# Side-chain swaps in a nanobody against a glutaredoxin-like protein

The target is a glutaredoxin-like protein from Trebouxiophyceae.

Target sequence: MLVRCAYSAVAASTGGQQRRKLFLYSKEGCHLCDGLKEKIQALLDRAQFMPSPLSDISFEVRDITTEAAWWEAYSLTIPVLTVADPDGSNEVKVPRPSPRISTDRLGQHLEKALESREQET

Starting nanobody, numbered sequentially rather than by an antibody scheme: QVQLQESGGGLVQAGGSLRLSCAASGTGVYFLTDGWYRQAPGKERELVASIYEDGSTGYADSVKGRFTISRDNAKNTVYLQMNSLKPEDTAVYYCAVRAIDTETYDEDEVYWGQGTQVTVSS

The predicted pose of the binder on its target:
């Protein structure tokens, strides 16, 4: 008696991942940019082990010297953080954190910025 | 507090040159990025040139090859050398200085000069 194949539950991945974007506008030689980048990376590394709202974001560093529009917008104010929809639209500045902000407080700051966008109608 | 004093503006004929100066003063601050902005009547203020703490520079396309930003760190003074001036360069020019308090390293500030008029006659 042949046993037919058992039901295979092919775990269908839900559609493509719809991760909101976090952009850091930066430039080589920006010490404040390097400090902020390191804290963000630490938060993202934690989010791999302890799920949080930051587990679902895509982080990208943008070099303002490669695009005239970024240079014009951000040259004197780097580092600048923004959040955007998964397709990169509706980009909004995150309020500037203190250069001395702790990693934990930066995490709360970013989560608040992500929450504020969800509350828009 | 940072104070800025701009100088070097004035009236010049097209094809001429001017050198703007911006002297920054303040205690307990570290100067990061400096820039020159301009605003023509009825237009938004635009970034013209920037100089970073590593000495690298950036320019608006409309002024590349004609304008040069430089800095004397010993004097905390930023310069804008403007050559081959055109009537469309007529504007109020503002220096902007970004600085951070060296004691607290709290949130940095951008400070603005009072503005200096540059008028280029045809």
């Amino acid at each position: 008696m042949l046993v037919r194949c058992a039901y295979s539950a092919v775990a269908a991945s839900t559609g493509g991942q719809q991760r909101r974007k976090l952009f850091l506008y930066s430039k080589e030689g920006c010490h404040l940019c390097d400090g902020l980048k390191e804290k963000i990376q630490a938060l993202l590394d934690r989010a791999q082990f302890m799920p949080s709202p930051l587990s679902d974001i895509s982080f990208e560093v943008r070099d303002i010297t490669t695009e005239a529009a970024w240079w014009e917008a951000y040259s004197l104010t780097i580092p600048v953080l923004t959040v955007a929809d998964p397709d990169g639209s509706n980009e909004v500045k995150v309020p500037r954190p203190s250069p001395r902000i702790s990693t934990d407080r930066l995490g709360q700051h970013l989560e608040k910025a992500l929450e504020s966008r969800e509350q828009e109608t | 507090q940072v104070q800025l004093q701009e100088s070097g503006g004035g009236l010049v004929q097209a094809g001429g040159s001017l050198r703007l100066s911006c002297a920054a003063s303040g205690t307990g601050v570290y100067f990061l990025t400096d820039g020159w902005y301009r605003q023509a009547p009825g237009k938004e203020r635009e970034l013209v040139a920037s100089i970073y703490e590593d000495g690298s520079t950036g320019y608006a396309d409309s002024v590349k090859g004609r304008f040069t930003i430089s800095r004397d760190n010993a004097k905390n003074t930023v310069y804008l050398q403007m050559n081959s001036l055109k009537p469309e360069d007529t504007a109020v020019y503002y220096c902007a200085v970004r600085a951070i308090d060296t004691e607290t390293y709290d949130e940095d500030e951008v400070y603005w000069g009072q503005g200096t008029q540059v008028t280029v006659s045809s």

All structures and binding effects here are computed, not measured, and may be mistaken.

1. R98H changes a CDR3 arginine that hydrogen-bonds to the target's backbone at L76 and I78, rests against T77 and lies near the like-charged R96. Built from the starting design, the first reference, this variant is predicted to be much the weaker binder. No reliable pose emerges. Histidine is shorter and stiffer than arginine and may be unable to reach the backbone of this loop. The swap is dropped.

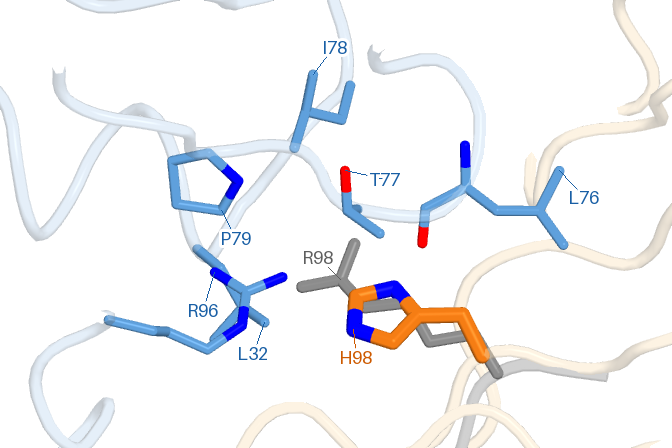
R98H, laid onto the reference's pose near target L76, T77, I78 and R96, with the old side chain gray, the new one orange and target residues blue. In every panel, a dashed line is a polar contact in that particular model; the text counts only contacts that most of the models share.

2. D34E+R98Q pairs the same arginine with a CDR1 aspartate that only grazes target L76. Grafting both swaps onto the reference improves its predicted grip. E34 remains marginal, while Q98 keeps the hydrogen bond to the I78 backbone. Elsewhere, binder A60 meets target W71, and the backbone of binder D106 bonds to target S98. A flexible, neutral amide plausibly reaches the loop without repelling R96, though neither swap is tested alone. This variant becomes the reference.

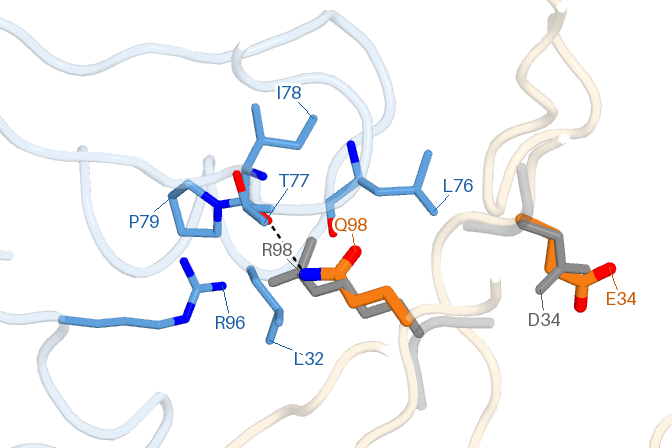
D34E+R98Q, with target L76, T77, I78 and R96.

3. Y105E replaces a CDR3 tyrosine lying against target R100. With it in place, the target is predicted to be engaged better than by the reference. E105 still lies against R100, and binder S50 loses its hydrogen bond to target S75. An acid beside an arginine suggests favorable electrostatics, although no salt bridge is modelled. The swap is carried forward.

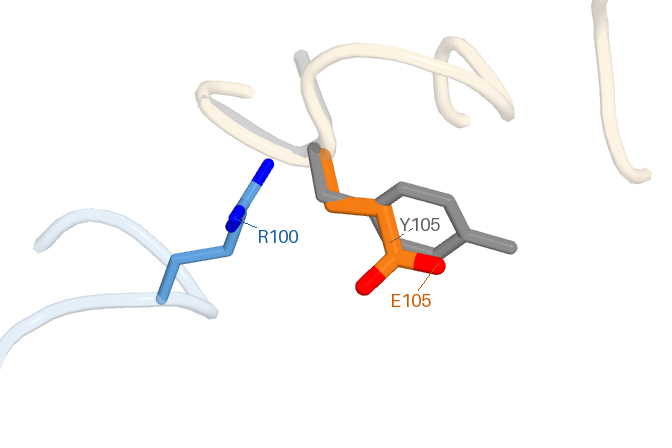
Y105E beside target R100.

4. G58Y puts a ring on a CDR2 glycine that just brushes W71, in a target helix. After the swap, the binder likely binds far more loosely, and its pose is uncertain. There may be no room for tyrosine so near the tryptophan, or the backbone may need glycine's flexibility. G58 stays.

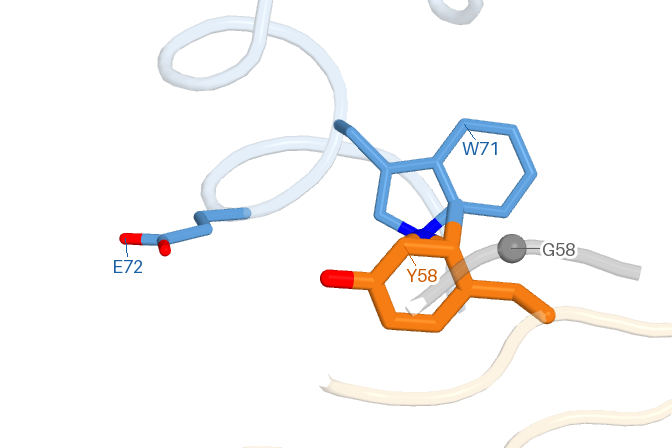
G58Y, with target W71 and E72.

5. Y52F removes the hydroxyl from a CDR2 tyrosine that sits against target K27, I64 and S75 and hydrogen-bonds to W71 and S75. The variant is computed to be a stronger binder than the reference. F52 gives up those bonds but keeps the packing and extends it to W71 and I78. Binder T33 now touches target S75 and bonds to its backbone, and binder E53 settles against target H31. The ring probably fits this largely nonpolar site better without a hydroxyl to accommodate. This is the new reference.

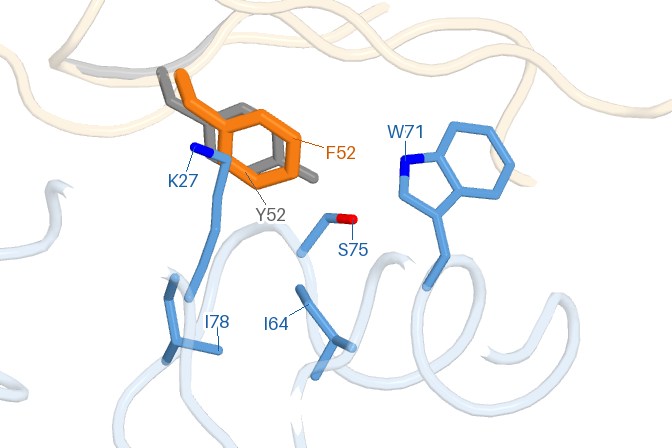
Y52F among target K27, I64, W71, S75 and I78.

6. V110T alters a CDR3 valine in contact with target L76. Introducing it greatly loosens the predicted grip, leaving no dependable pose. Threonine has nearly the shape of valine, so the likely cost is a polar hydroxyl where a methyl group faced the leucine. The reference keeps V110.

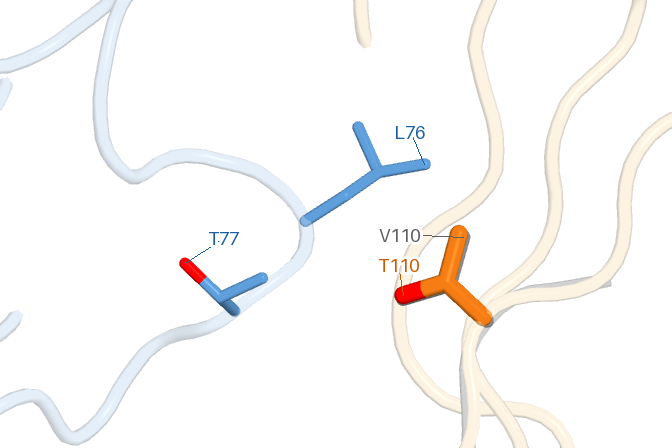
V110T, laid onto the reference's pose near target L76 and T77.

7. D106E+D108A changes two CDR3 acids. D106 bonds through its backbone to target S98, while D108 lies against target L32 and forms a salt bridge with R96. With both swaps in place, the target is modelled as engaged about as well as by the reference. E106 preserves the backbone bond, but A108 scarcely reaches either partner. The salt bridge seems dispensable, unless one swap offsets the other. Neither is kept.

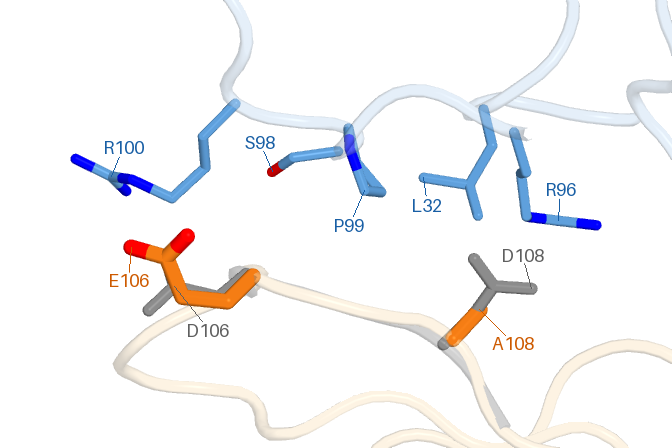
D106E+D108A, with target L32, R96, S98 and R100.

8. F31Y+V110T combines a swap at a CDR1 phenylalanine, which has no lasting target contact, with the swap at the valine touching target L76. After these changes, binding is likely much looser. Neither new residue holds a stable contact, and binder E53 no longer packs against target H31. V110T was very costly alone and could account for the result, so the effect of F31Y is unknown. Both are discarded.

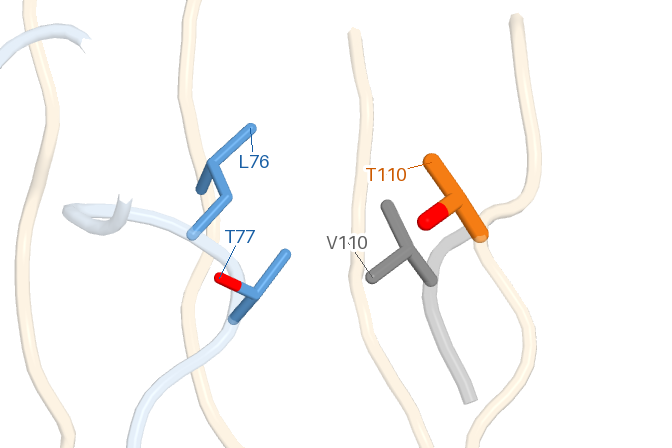
The V110T swap of this pair, with target L76 and T77.

9. A96Y enlarges an alanine at the base of the binder's CDR3 that lightly touches target L76. The resulting variant is predicted to bind far more weakly than the reference. It has no well-defined pose, perhaps because the ring crowds the space that L76 occupies. As at binder G58, a light contact need not mean there is room to fill. The alanine stays.

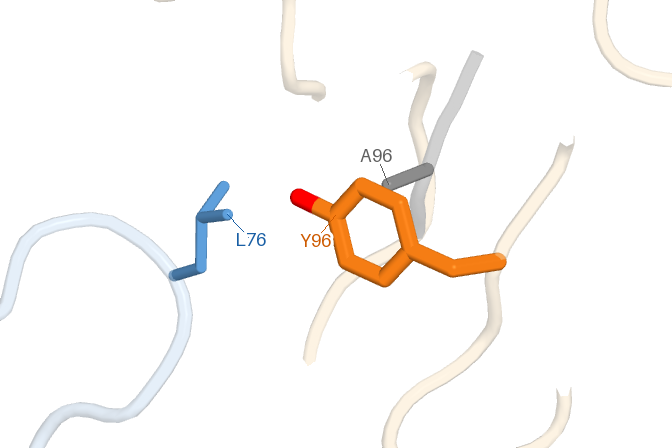
A96Y beside target L76.

10. Y30Q+S50I changes Y30 in CDR1 and S50 in CDR2, which touch and hydrogen-bond to target H31 and W71, respectively. Grafting the pair onto the reference sharply weakens its modelled grip. Q30 hardly reaches H31, and I50 packs against W71, S75 and L76 without a hydrogen bond. Binder A96 and W112 gain packing on target L76, but binder T33 loses S75 and binder F52 loses W71. The bulkier isoleucine may displace its neighbors, though the two swaps are not separated here. The pair is dropped.

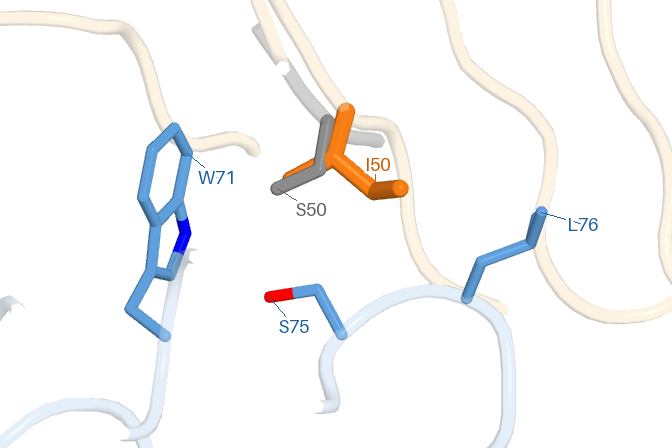
The S50I swap of this pair, with target W71, S75 and L76.

11. Y30R changes only the tyrosine that leans on and bonds to target H31. With arginine there, the target is expected to be held about as well as by the reference. R30 finds no consistent partner, and binder E53 also loses its packing on H31. The tyrosine's contacts therefore appear to contribute little. The reference is unchanged.

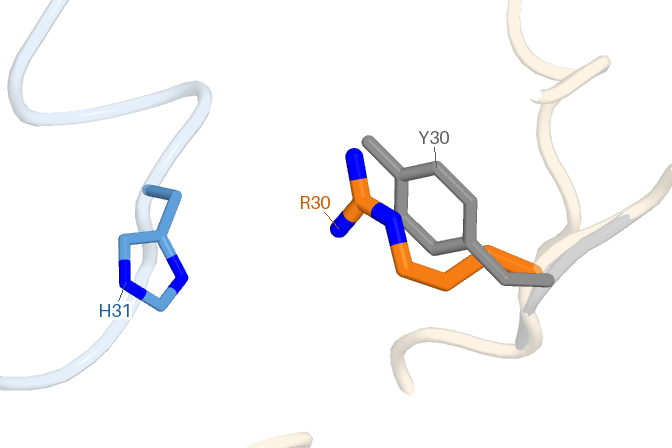
Y30R near target H31.

12. Y30H puts a smaller ring in place of that same tyrosine at target H31. After this swap, the binder likely binds much as before. H30 makes only glancing contact with the target histidine. Such tolerance at position 30 points to S50I as the likelier cause of the loss in variant 10. Y30 is retained.

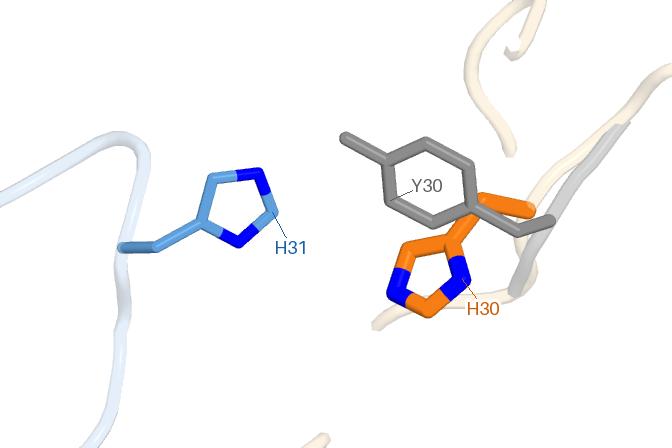
Y30H near target H31.

13. E53T shortens a CDR2 glutamate that rests on and hydrogen-bonds to target H31. Made from the reference, the variant is predicted to be a far weaker binder. Its placement on the target is unresolved. Threonine lacks both the length and the carboxylate of glutamate, and may fail to reach the histidine. E53 stays.

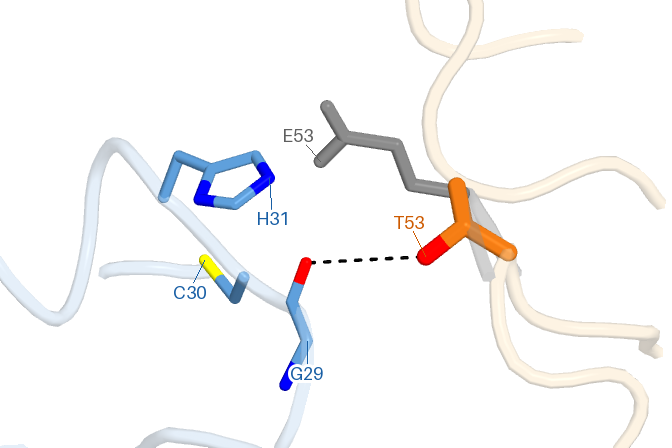
E53T, with target G29, C30 and H31.

14. D108L replaces the aspartate that touches target L32 and pairs with target R96. The swap leaves the computed grip essentially unchanged. L108 packs against both residues, while binder L32 loses contact with target L32 and binder V110 with target L76. Nonpolar packing may compensate, but the earlier alanine variant suggests that this position is simply permissive. The swap is not adopted.

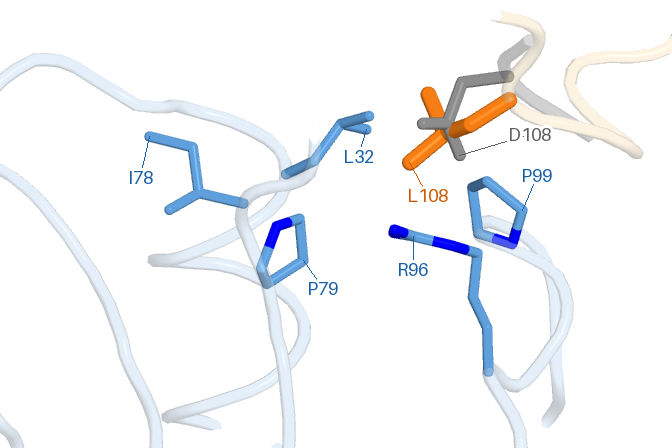
D108L, with target L32, I78, P79, R96 and P99.

15. E53D+D54W changes adjacent CDR2 acids, the first bonded to target H31 and the second salt-bridged to target K27. With both in place, the target is predicted to be engaged far worse than by the reference. No trustworthy pose is found. Aspartate shortens the reach toward H31, as threonine did, and tryptophan trades the charge facing K27 for bulk. Either could be responsible, and neither is kept.

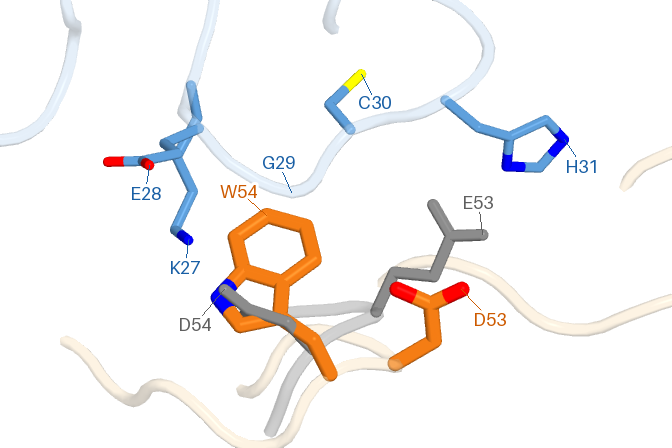
E53D+D54W, laid onto the reference's pose along target K27 to H31.

16. S50N enlarges the serine that touches and hydrogen-bonds to target W71. After the swap, the binder likely binds much more loosely. N50 still touches W71 but bonds to S75 instead. Binder T33 loses its contacts with target S75, and binder E46 no longer lies near the like-charged target E72. Both the polar asparagine and the nonpolar isoleucine give up the W71 bond and disturb T33, suggesting a tight site suited to a small hydroxyl. S50 stays.

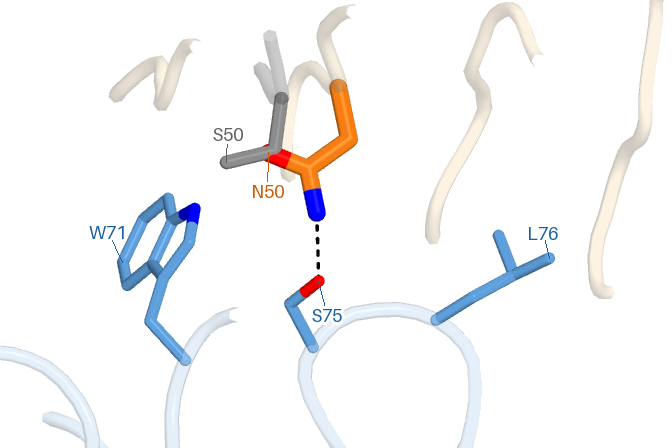
S50N, with target W71, S75 and L76.

17. T33Q+D106E alters the CDR1 threonine that touches target S75 and L76 and bonds to the S75 backbone, along with the aspartate whose backbone bonds to target S98. The variant is predicted to be neither clearly stronger nor weaker than the reference. Q33 lets go of S75 and packs against L76 and I78. E106 keeps the backbone bond, bonds further to S98 and touches R100. Gains and losses may cancel, or these contacts may matter little. Neither swap is kept.

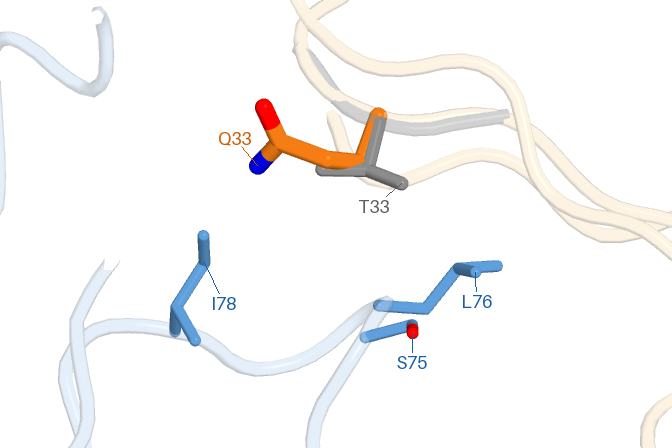
The T33Q swap of this pair, with target S75, L76 and I78.

The best design overall is variant 5, which carries D34E+Y52F+R98Q+Y105E. It has a confidently modelled interface and is predicted to bind far better than the starting nanobody.

Final sequence: QVQLQESGGGLVQAGGSLRLSCAASGTGVYFLTEGWYRQAPGKERELVASIFEDGSTGYADSVKGRFTISRDNAKNTVYLQMNSLKPEDTAVYYCAVQAIDTETEDEDEVYWGQGTQVTVSS

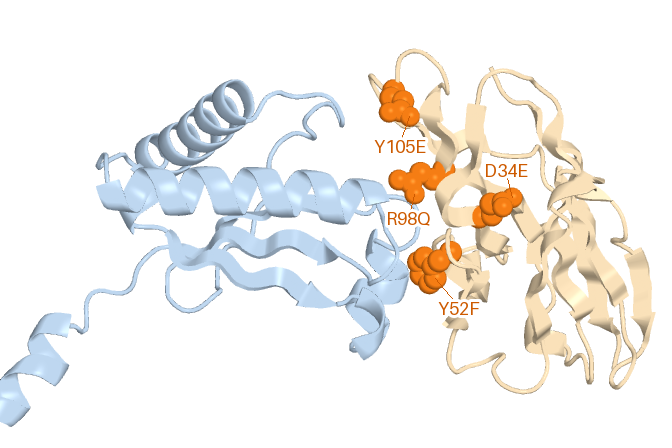
The final complex, with the target pale blue, the binder pale orange and the side chains that differ from the start as orange spheres.

The predictions favor a binder that fits closely around the target's W71 and its S75–I78 loop. On the binder, that means phenylalanine at 52, small residues at 50 (serine), 58 (glycine) and 96 (alanine), and nonpolar valine at 110 beside target L76. Glutamine at 98, tested only with D34E, supplies a neutral hydrogen bond to the target's I78 backbone.

Around this center, they favor acids on the binder: the long E53 toward target H31, E105 toward R100 and, less certainly, D54 toward K27. Binder positions 30 and 108 appear tolerant, as do 33 and 106 on the evidence of paired swaps. The changes to avoid are added bulk at 50, 58 or 96, a hydroxyl at 110, histidine at 98 and a shorter side chain at 53.